# Shaping a minibinder against a tetratricopeptide repeat protein

The target is a tetratricopeptide repeat protein from an unclassified Paraclostridium.

Target sequence: MIQRKFMTSAIDIIEEALELNPKDVDILNLKGLLKLLKCNFDEAFESFYKSSCYDNNELAKKYVNILSSEEFNIFLSRYNHAVRFVNNELYQESIQILENIRTEEPELIEPYLLLHLIYEKLGDNEKANEYMDKLREVDKDNLLLKRYCKNS

Starting binder sequence: MSEEEEREEREREFRKLARYVVERLPPDSPYRELSVEEQIEIVVGALELAAELYEVRRLAEELRRRRQ

Here is the predicted structure of the unmutated complex.
């Protein structure tokens, strides 16, 4: 059975491998992809940018272009606003933004997780479970699902 | 190509990339207390999660070509 709840460990392993191999573009690209999936956009960009500097590879160039585009900058501003609203306990404002982001970029994990957590905080268990179920539909190998299975 | 054959090929490529990463882990890493197979499975799990990211599969194919 492939890993339960180990995305953090996978990223740690990749980062430790980079410590010994800081110019390995294959590992840099892998880090960039996993960081992007986790919505760690600054780290994803840095990793792809370093990769593109060490080798003119198409994968790194693609994501450097995407992550420096005006469309992405608009998305990032919206995403950071939503996170700021969560931190200030303005949950309805955050939900509005996160619902739009979830619809536009359904492959990203963090919006589903944030919506799940917000609805748990608000005591809306039906909505909280709905977003957990939607996370399962979008990402059938998601480590979040394995975490919940282990806790149940 | 059947869906089952595509899944098996993807798993082989992901394991190859995961092994490549694990082989480059420092000797004093706390993850070295796990078996090599357990280290590989951790990385494979993350690749499976990111599988809809088209470029992960392409990266694994590129790495395979370089080693041949």

All structures here are modeled, so every effect on binding is a prediction rather than a measurement.

## Candidate 1

Should the binder mutation R58→K go into the affinity-maturation round?

Prediction: Optional; binding seems unaffected. In helix 2, R58 only grazes target E58, and lysine keeps the charge without a steady contact, suggesting the position contributes little. The template, meaning the best design so far, remains the starting binder.

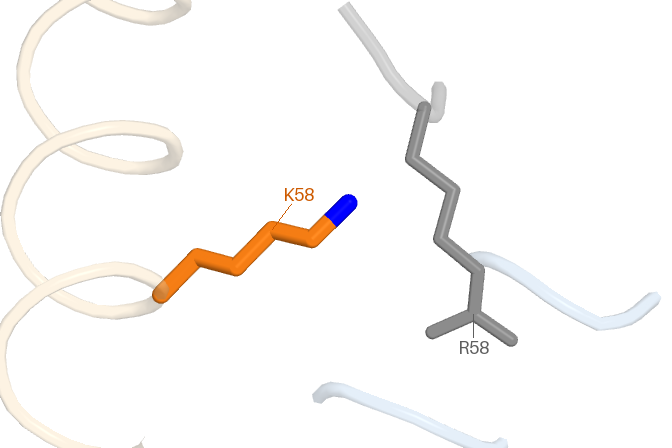
R58→K, with the old binder laid onto the new pose and no target residue near enough to draw; close-ups show old side chains gray, new ones orange and target residues blue. Dashes in these pictures mark polar contacts in a single prediction; a bond that most other predictions lack is treated as absent in the text.

## Candidate 2

Do E41→L and V43→N cost us anything in binding?

Prediction: Yes, a great deal, and no reliable pose emerges. Both sit in helix 2, where E41 hardly reaches the target but V43 rests against target I13. Polar asparagine may suit that hydrophobic contact poorly, though neither mutation is tested alone. The template stays.

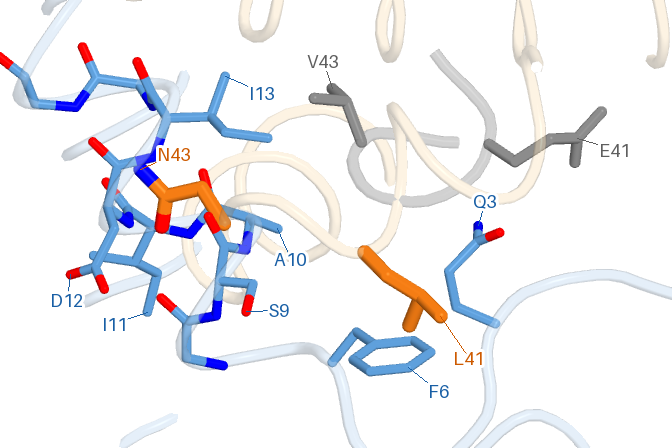
E41→L and V43→N laid onto the template's pose, near target F6, A10, I13 and I14.

## Candidate 3

Do Y20→M and Y31→M weaken or strengthen binding?

Prediction: They weaken it sharply, leaving the pose uncertain. Y20, in helix 1, lies against target I27 and hydrogen-bonds to target D24. Y31, in the binder's loop, covers target S9, D12 and I13 and hydrogen-bonds to D12. Methionine has neither ring nor hydroxyl, so either swap could be responsible. Both are dropped.

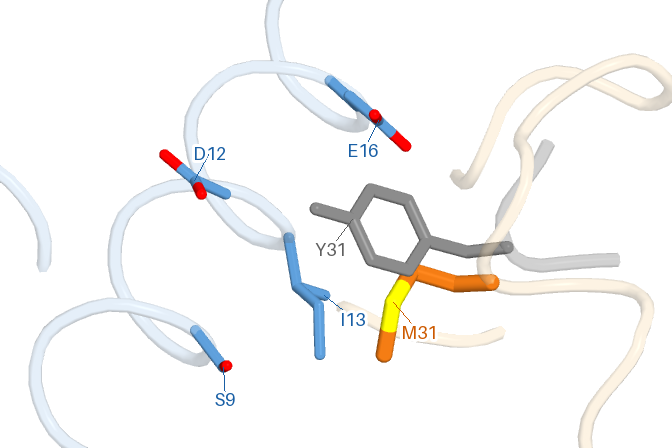
Y31→M beside target S9, D12, I13 and E16.

## Candidate 4

If I introduce A46→S and R58→Q, does binding go down?

Prediction: Yes, it drops, and the model cannot place the binder reliably. In helix 2, A46 nestles against target M7 and L34, while R58 is peripheral. A hydroxyl between hydrophobic side chains is a plausible but unisolated cause. The template stays.

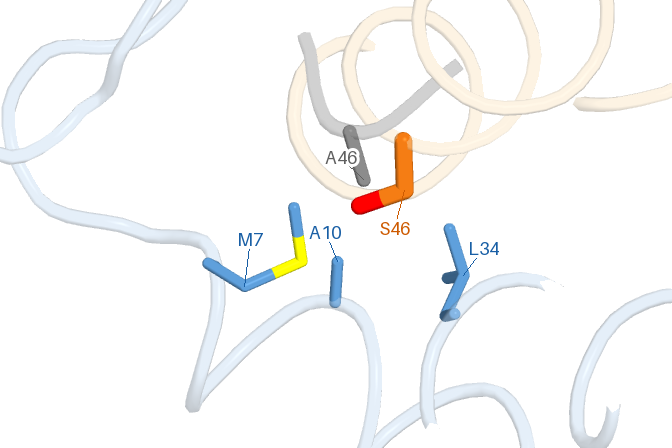
A46→S laid onto the template's pose, beside target M7, A10 and L34.

## Candidate 5

Is L49→V harmful or helpful?

Prediction: Helpful, apparently. From helix 2, leucine touches target M7, L37 and I109; valine keeps M7 and trades the others for target V138. The shorter hydrophobic side chain may fit more comfortably, although the contacts alone do not explain the gain. This becomes the template.

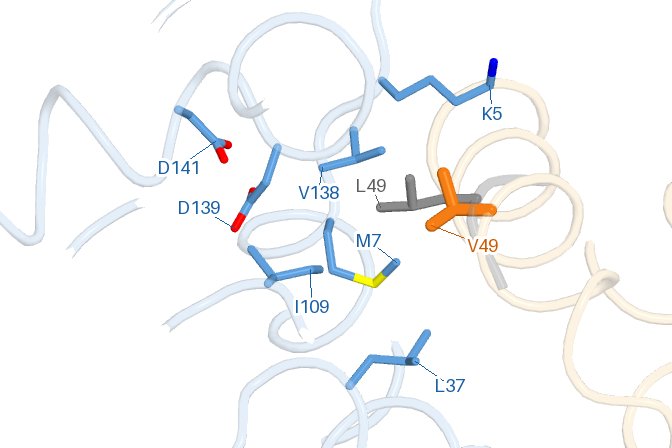
L49→V among target M7, L37, I109 and V138.

## Candidate 6

Is the variant with V21→M, P30→E and E55→Y worth synthesizing for tighter binding?

Prediction: No, it probably binds far worse, and its pose is unresolved. V21, in helix 1, meets target I14, where longer methionine might be crowded. Replacing loop P30 removes a backbone restraint and adds negative charge near target E16. In helix 2, tyrosine cannot make E55's salt bridge to target K62. Any could matter, and none is kept.

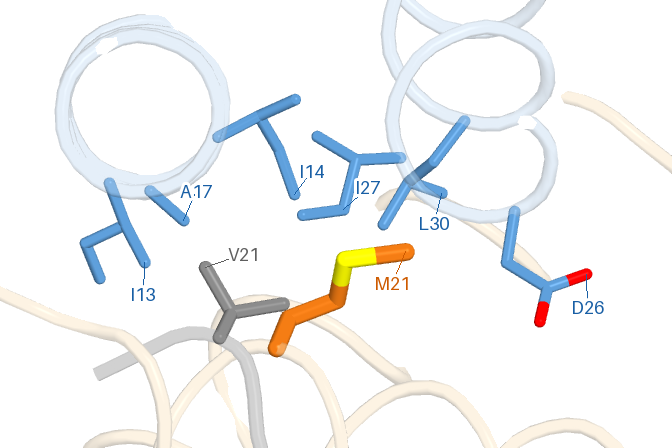
V21→M near target I13, I14, A17, I27 and L30.

## Candidate 7

Should Y31→D, E55→S and L63→E go into the affinity-maturation round?

Prediction: No; together they seem to undermine binding badly, with no dependable pose. Aspartate replaces the loop's aromatic ring with a negative charge beside target D12. In helix 2, serine removes the charge paired with target K62, and L63→E puts an acid near target D26. Repulsion and lost contacts may both contribute. The template stays.

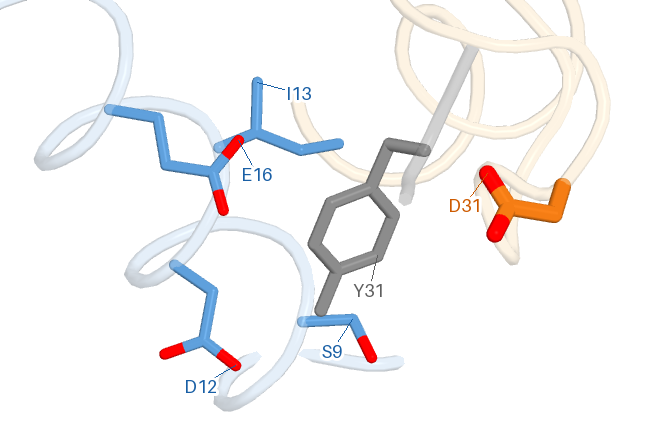
Y31→D laid onto the template's pose, beside target S9, D12, I13 and E16.

## Candidate 8

Do R24→E and P26→I cost us anything in binding?

Prediction: Yes, much of it, and the binder's placement becomes uncertain. R24 ends helix 1 against target N21, and loop P26 touches target E16 and L20. Reversing a charge near an acidic surface, or loosening the loop, could explain the loss. Neither is kept.

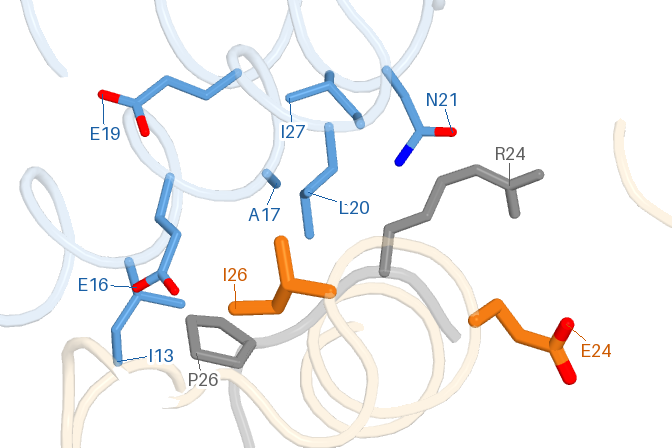
R24→E and P26→I near target E16, L20, N21 and I27.

## Candidate 9

Do E48→Q and L53→A weaken or strengthen binding?

Prediction: They strengthen it. In helix 2, E48 has no steady partner, whereas neutral glutamine hydrogen-bonds to target K5. Trimming L53 to alanine exchanges contact with target L37 for target E107, perhaps letting the helix settle more easily. The credit belongs to the pair, and both enter the template.

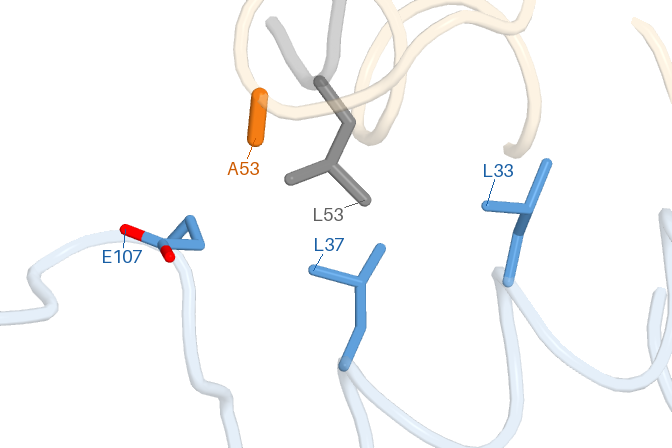
L53→A near target L33, L37 and E107.

## Candidate 10

If I introduce R24→K, A53→L and Y54→L, does binding go down?

Prediction: Yes, steeply. K24 preserves arginine's salt bridge to target D24, and L53 regains target L37. However, Y54 in helix 2 spans target L33, L36, L37 and Y63, while its leucine replacement only brushes Y63. Binder Q48 also loses its hydrogen bond. Reduced hydrophobic coverage is one possible cause. The template stays.

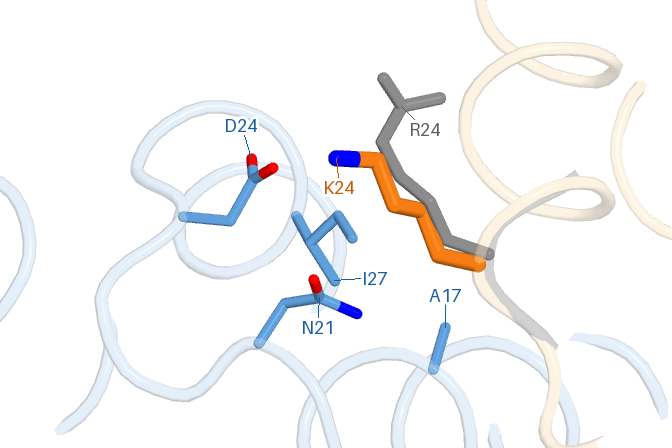
R24→K beside target A17, N21, D24 and I27.

## Candidate 11

Is combining Y20→N, R24→N and E41→D harmful or helpful?

Prediction: Very harmful, apparently. N20 still hydrogen-bonds to target D24 but lacks tyrosine's packing against D24 and I27. N24 touches target A17 and gives up the salt bridge to D24. Position 41 has no steady contact either way, so suspicion falls on the helix 1 pair. The candidate is dropped.

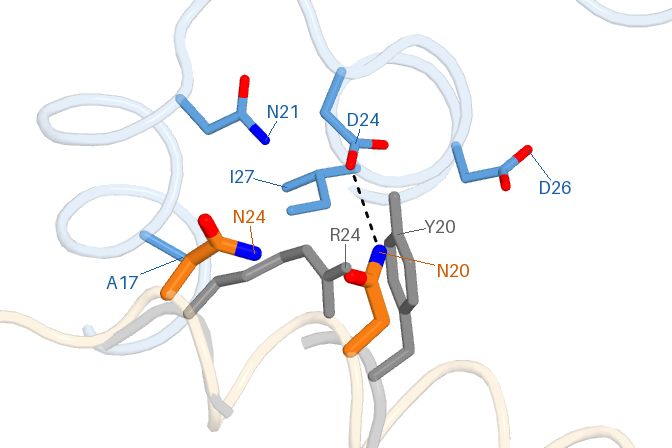
Y20→N and R24→N near target A17, N21, D24 and I27.

## Candidate 12

Is the variant with R24→V, A50→F and R67→Y worth synthesizing for tighter binding?

Prediction: No, it probably binds much worse, and no convincing pose appears. Valine cannot form R24's salt bridge to target D24, and phenylalanine adds bulk in helix 2 where A50 skims target L34 and L37. R67, near the binder's end, has no steady partner. The causes cannot be separated here, and the template stays.

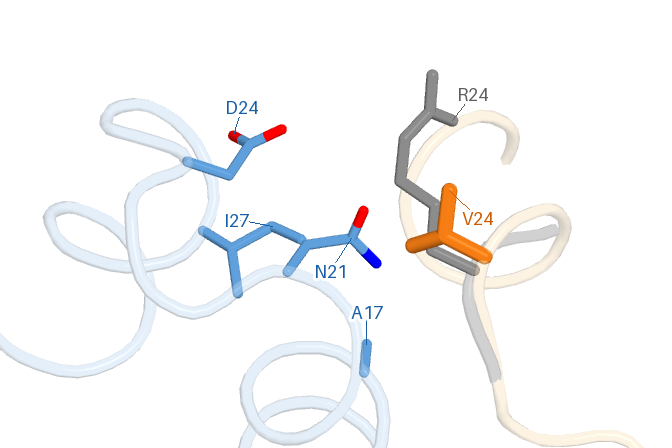
R24→V beside target A17, N21, D24 and I27.

## Candidate 13

Should Y20→R go into the affinity-maturation round?

Prediction: No; it seems to undermine binding severely. Arginine forms salt bridges to target D24 and D26 but gives up tyrosine's contact with target I27, and binder Q48 loses its hydrogen bond. Together with the methionine and asparagine candidates, this suggests that charge or hydrogen bonding cannot replace the ring's packing. Y20 stays.

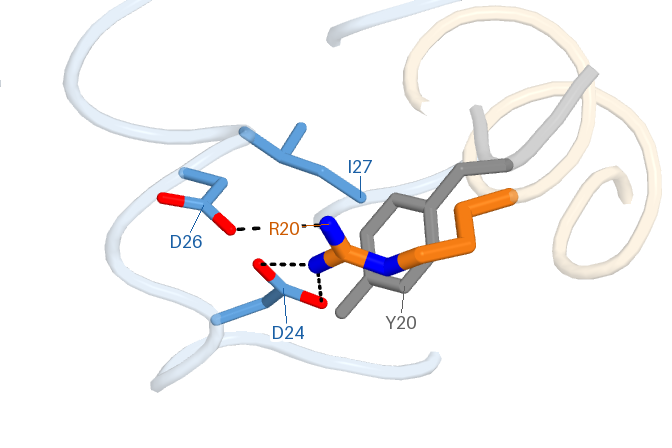
Y20→R beside target D24, D26 and I27.

## Candidate 14

Do Q48→E, Y54→S and E55→F cost us anything in binding?

Prediction: Yes, some is lost, and the pose shifts. E48 pairs with target R4 instead of K5. S54 trades tyrosine's hydrophobic patch for a hydrogen bond to target E105. F55 meets target F72, F75 and E105, replacing the salt bridge to target K62. These new helix 2 contacts apparently fail to compensate, so the template stays.

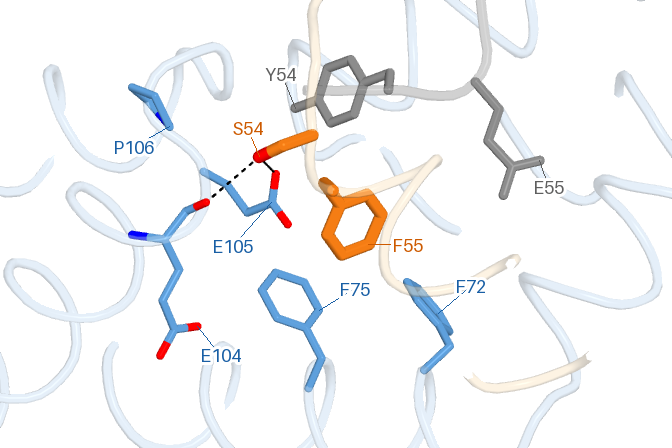
Y54→S and E55→F near target F72, F75 and E105, with the old binder laid onto the new pose.

## Candidate 15

Does A50→F weaken or strengthen binding?

Prediction: It weakens it greatly. Where alanine only skims the surface, phenylalanine presses against target L33 and L37. Meanwhile binder Y54 loses target L33 and L36, and binder Q48 loses target K5. The ring seems to displace neighboring contacts, which might also account for candidate 12. A50 stays.

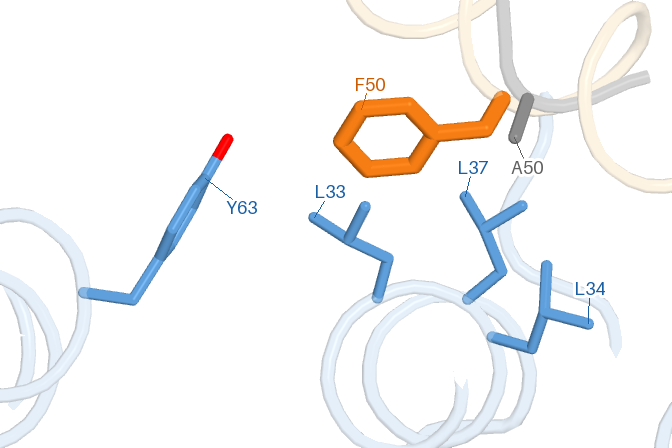
A50→F among target L33, L34, L37 and Y63.

## Candidate 16

If I introduce L25→I, E41→D and L47→I, does binding go down?

Prediction: No, it goes up. In the loop, I25 keeps leucine's contacts with target I13 and E16 and adds A17. In helix 2, I47 still meets target L30, and D41 remains without a steady partner. Isoleucine's different branching may improve the fit, but no mutation is isolated. All three enter the template.

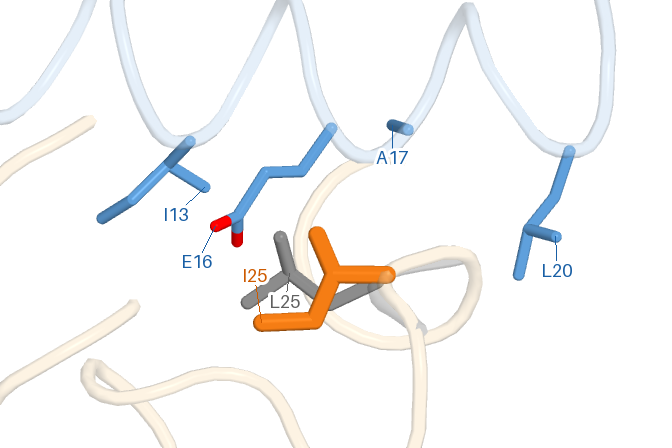
L25→I beside target I13, E16, A17 and L20.

## Candidate 17

Is combining Y31→N and G45→D harmful or helpful?

Prediction: Very harmful, apparently. N31 keeps target I13 and hydrogen-bonds to target E16, but abandons tyrosine's contacts with S9 and D12. Position 45, in helix 2, barely reaches the target with either residue. Losing the ring is the likelier cause, though replacing glycine could also matter. The template stays.

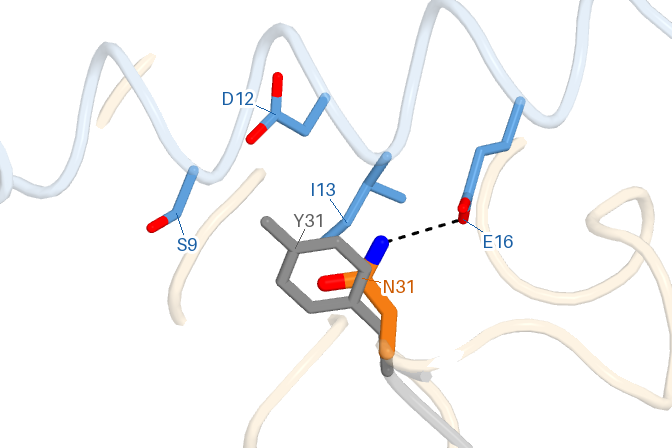
Y31→N beside target S9, D12, I13 and E16.

## Candidate 18

Is the L17→F variant worth synthesizing for tighter binding?

Prediction: Probably not; binding looks unchanged. From helix 1, phenylalanine keeps leucine's contact with target L30 and also reaches D26 and I27. The site seems to have room for a ring, yet the extra contacts bring no evident gain. L17 stays.

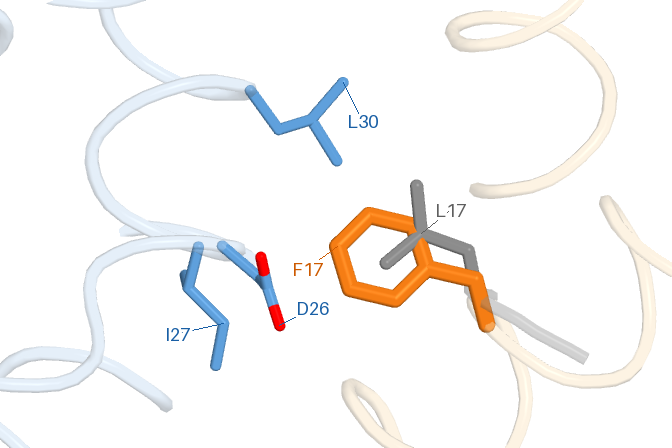
L17→F beside target D26, I27 and L30.

## The final design

Candidate 16 is the best overall, carrying L25→I, E41→D, L47→I, E48→Q, L49→V and L53→A. Its modeled interface is confident, and it is predicted to bind far better than the starting design.

Final sequence: MSEEEEREEREREFRKLARYVVERIPPDSPYRELSVEEQIDIVVGAIQVAAEAYEVRRLAEELRRRRQ

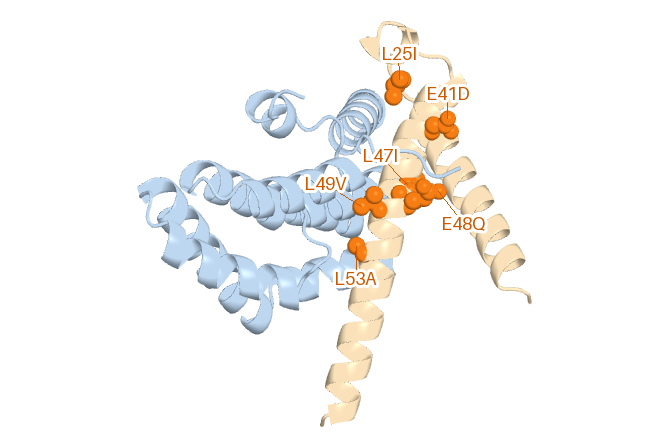
The final complex, with the target pale blue, the binder pale orange and the changed side chains as orange spheres.

## What this target wants

The predictions favor compact hydrophobic side chains against the target's helices: binder V21, I25, I42, V43, A46, I47 and V49 cover target F6, M7, I13, I14, L30, L34 and V138. Binder position 17 accepts leucine or phenylalanine.

They also favor binder tyrosines 20 and 31, each combining ring packing with a hydrogen bond, to target D24 and D12 respectively. Around them, binder R24 meets target N21, P26 meets L20 and S29 hydrogen-bonds to E16. On helix 2, Q48 hydrogen-bonds to target K5 and R57 pairs with target E105 and E107.

Along that helix, the models favor restraint in size: valine at 49, alanine at 50 and, alongside Q48, alanine at 53. The clearest changes to avoid are phenylalanine at 50 and arginine at 20, both predicted to bind far worse despite making new contacts. Combined mutations also caution, less conclusively, against polar residues at 43 or 46 and against replacing R24, Y31 or Y54.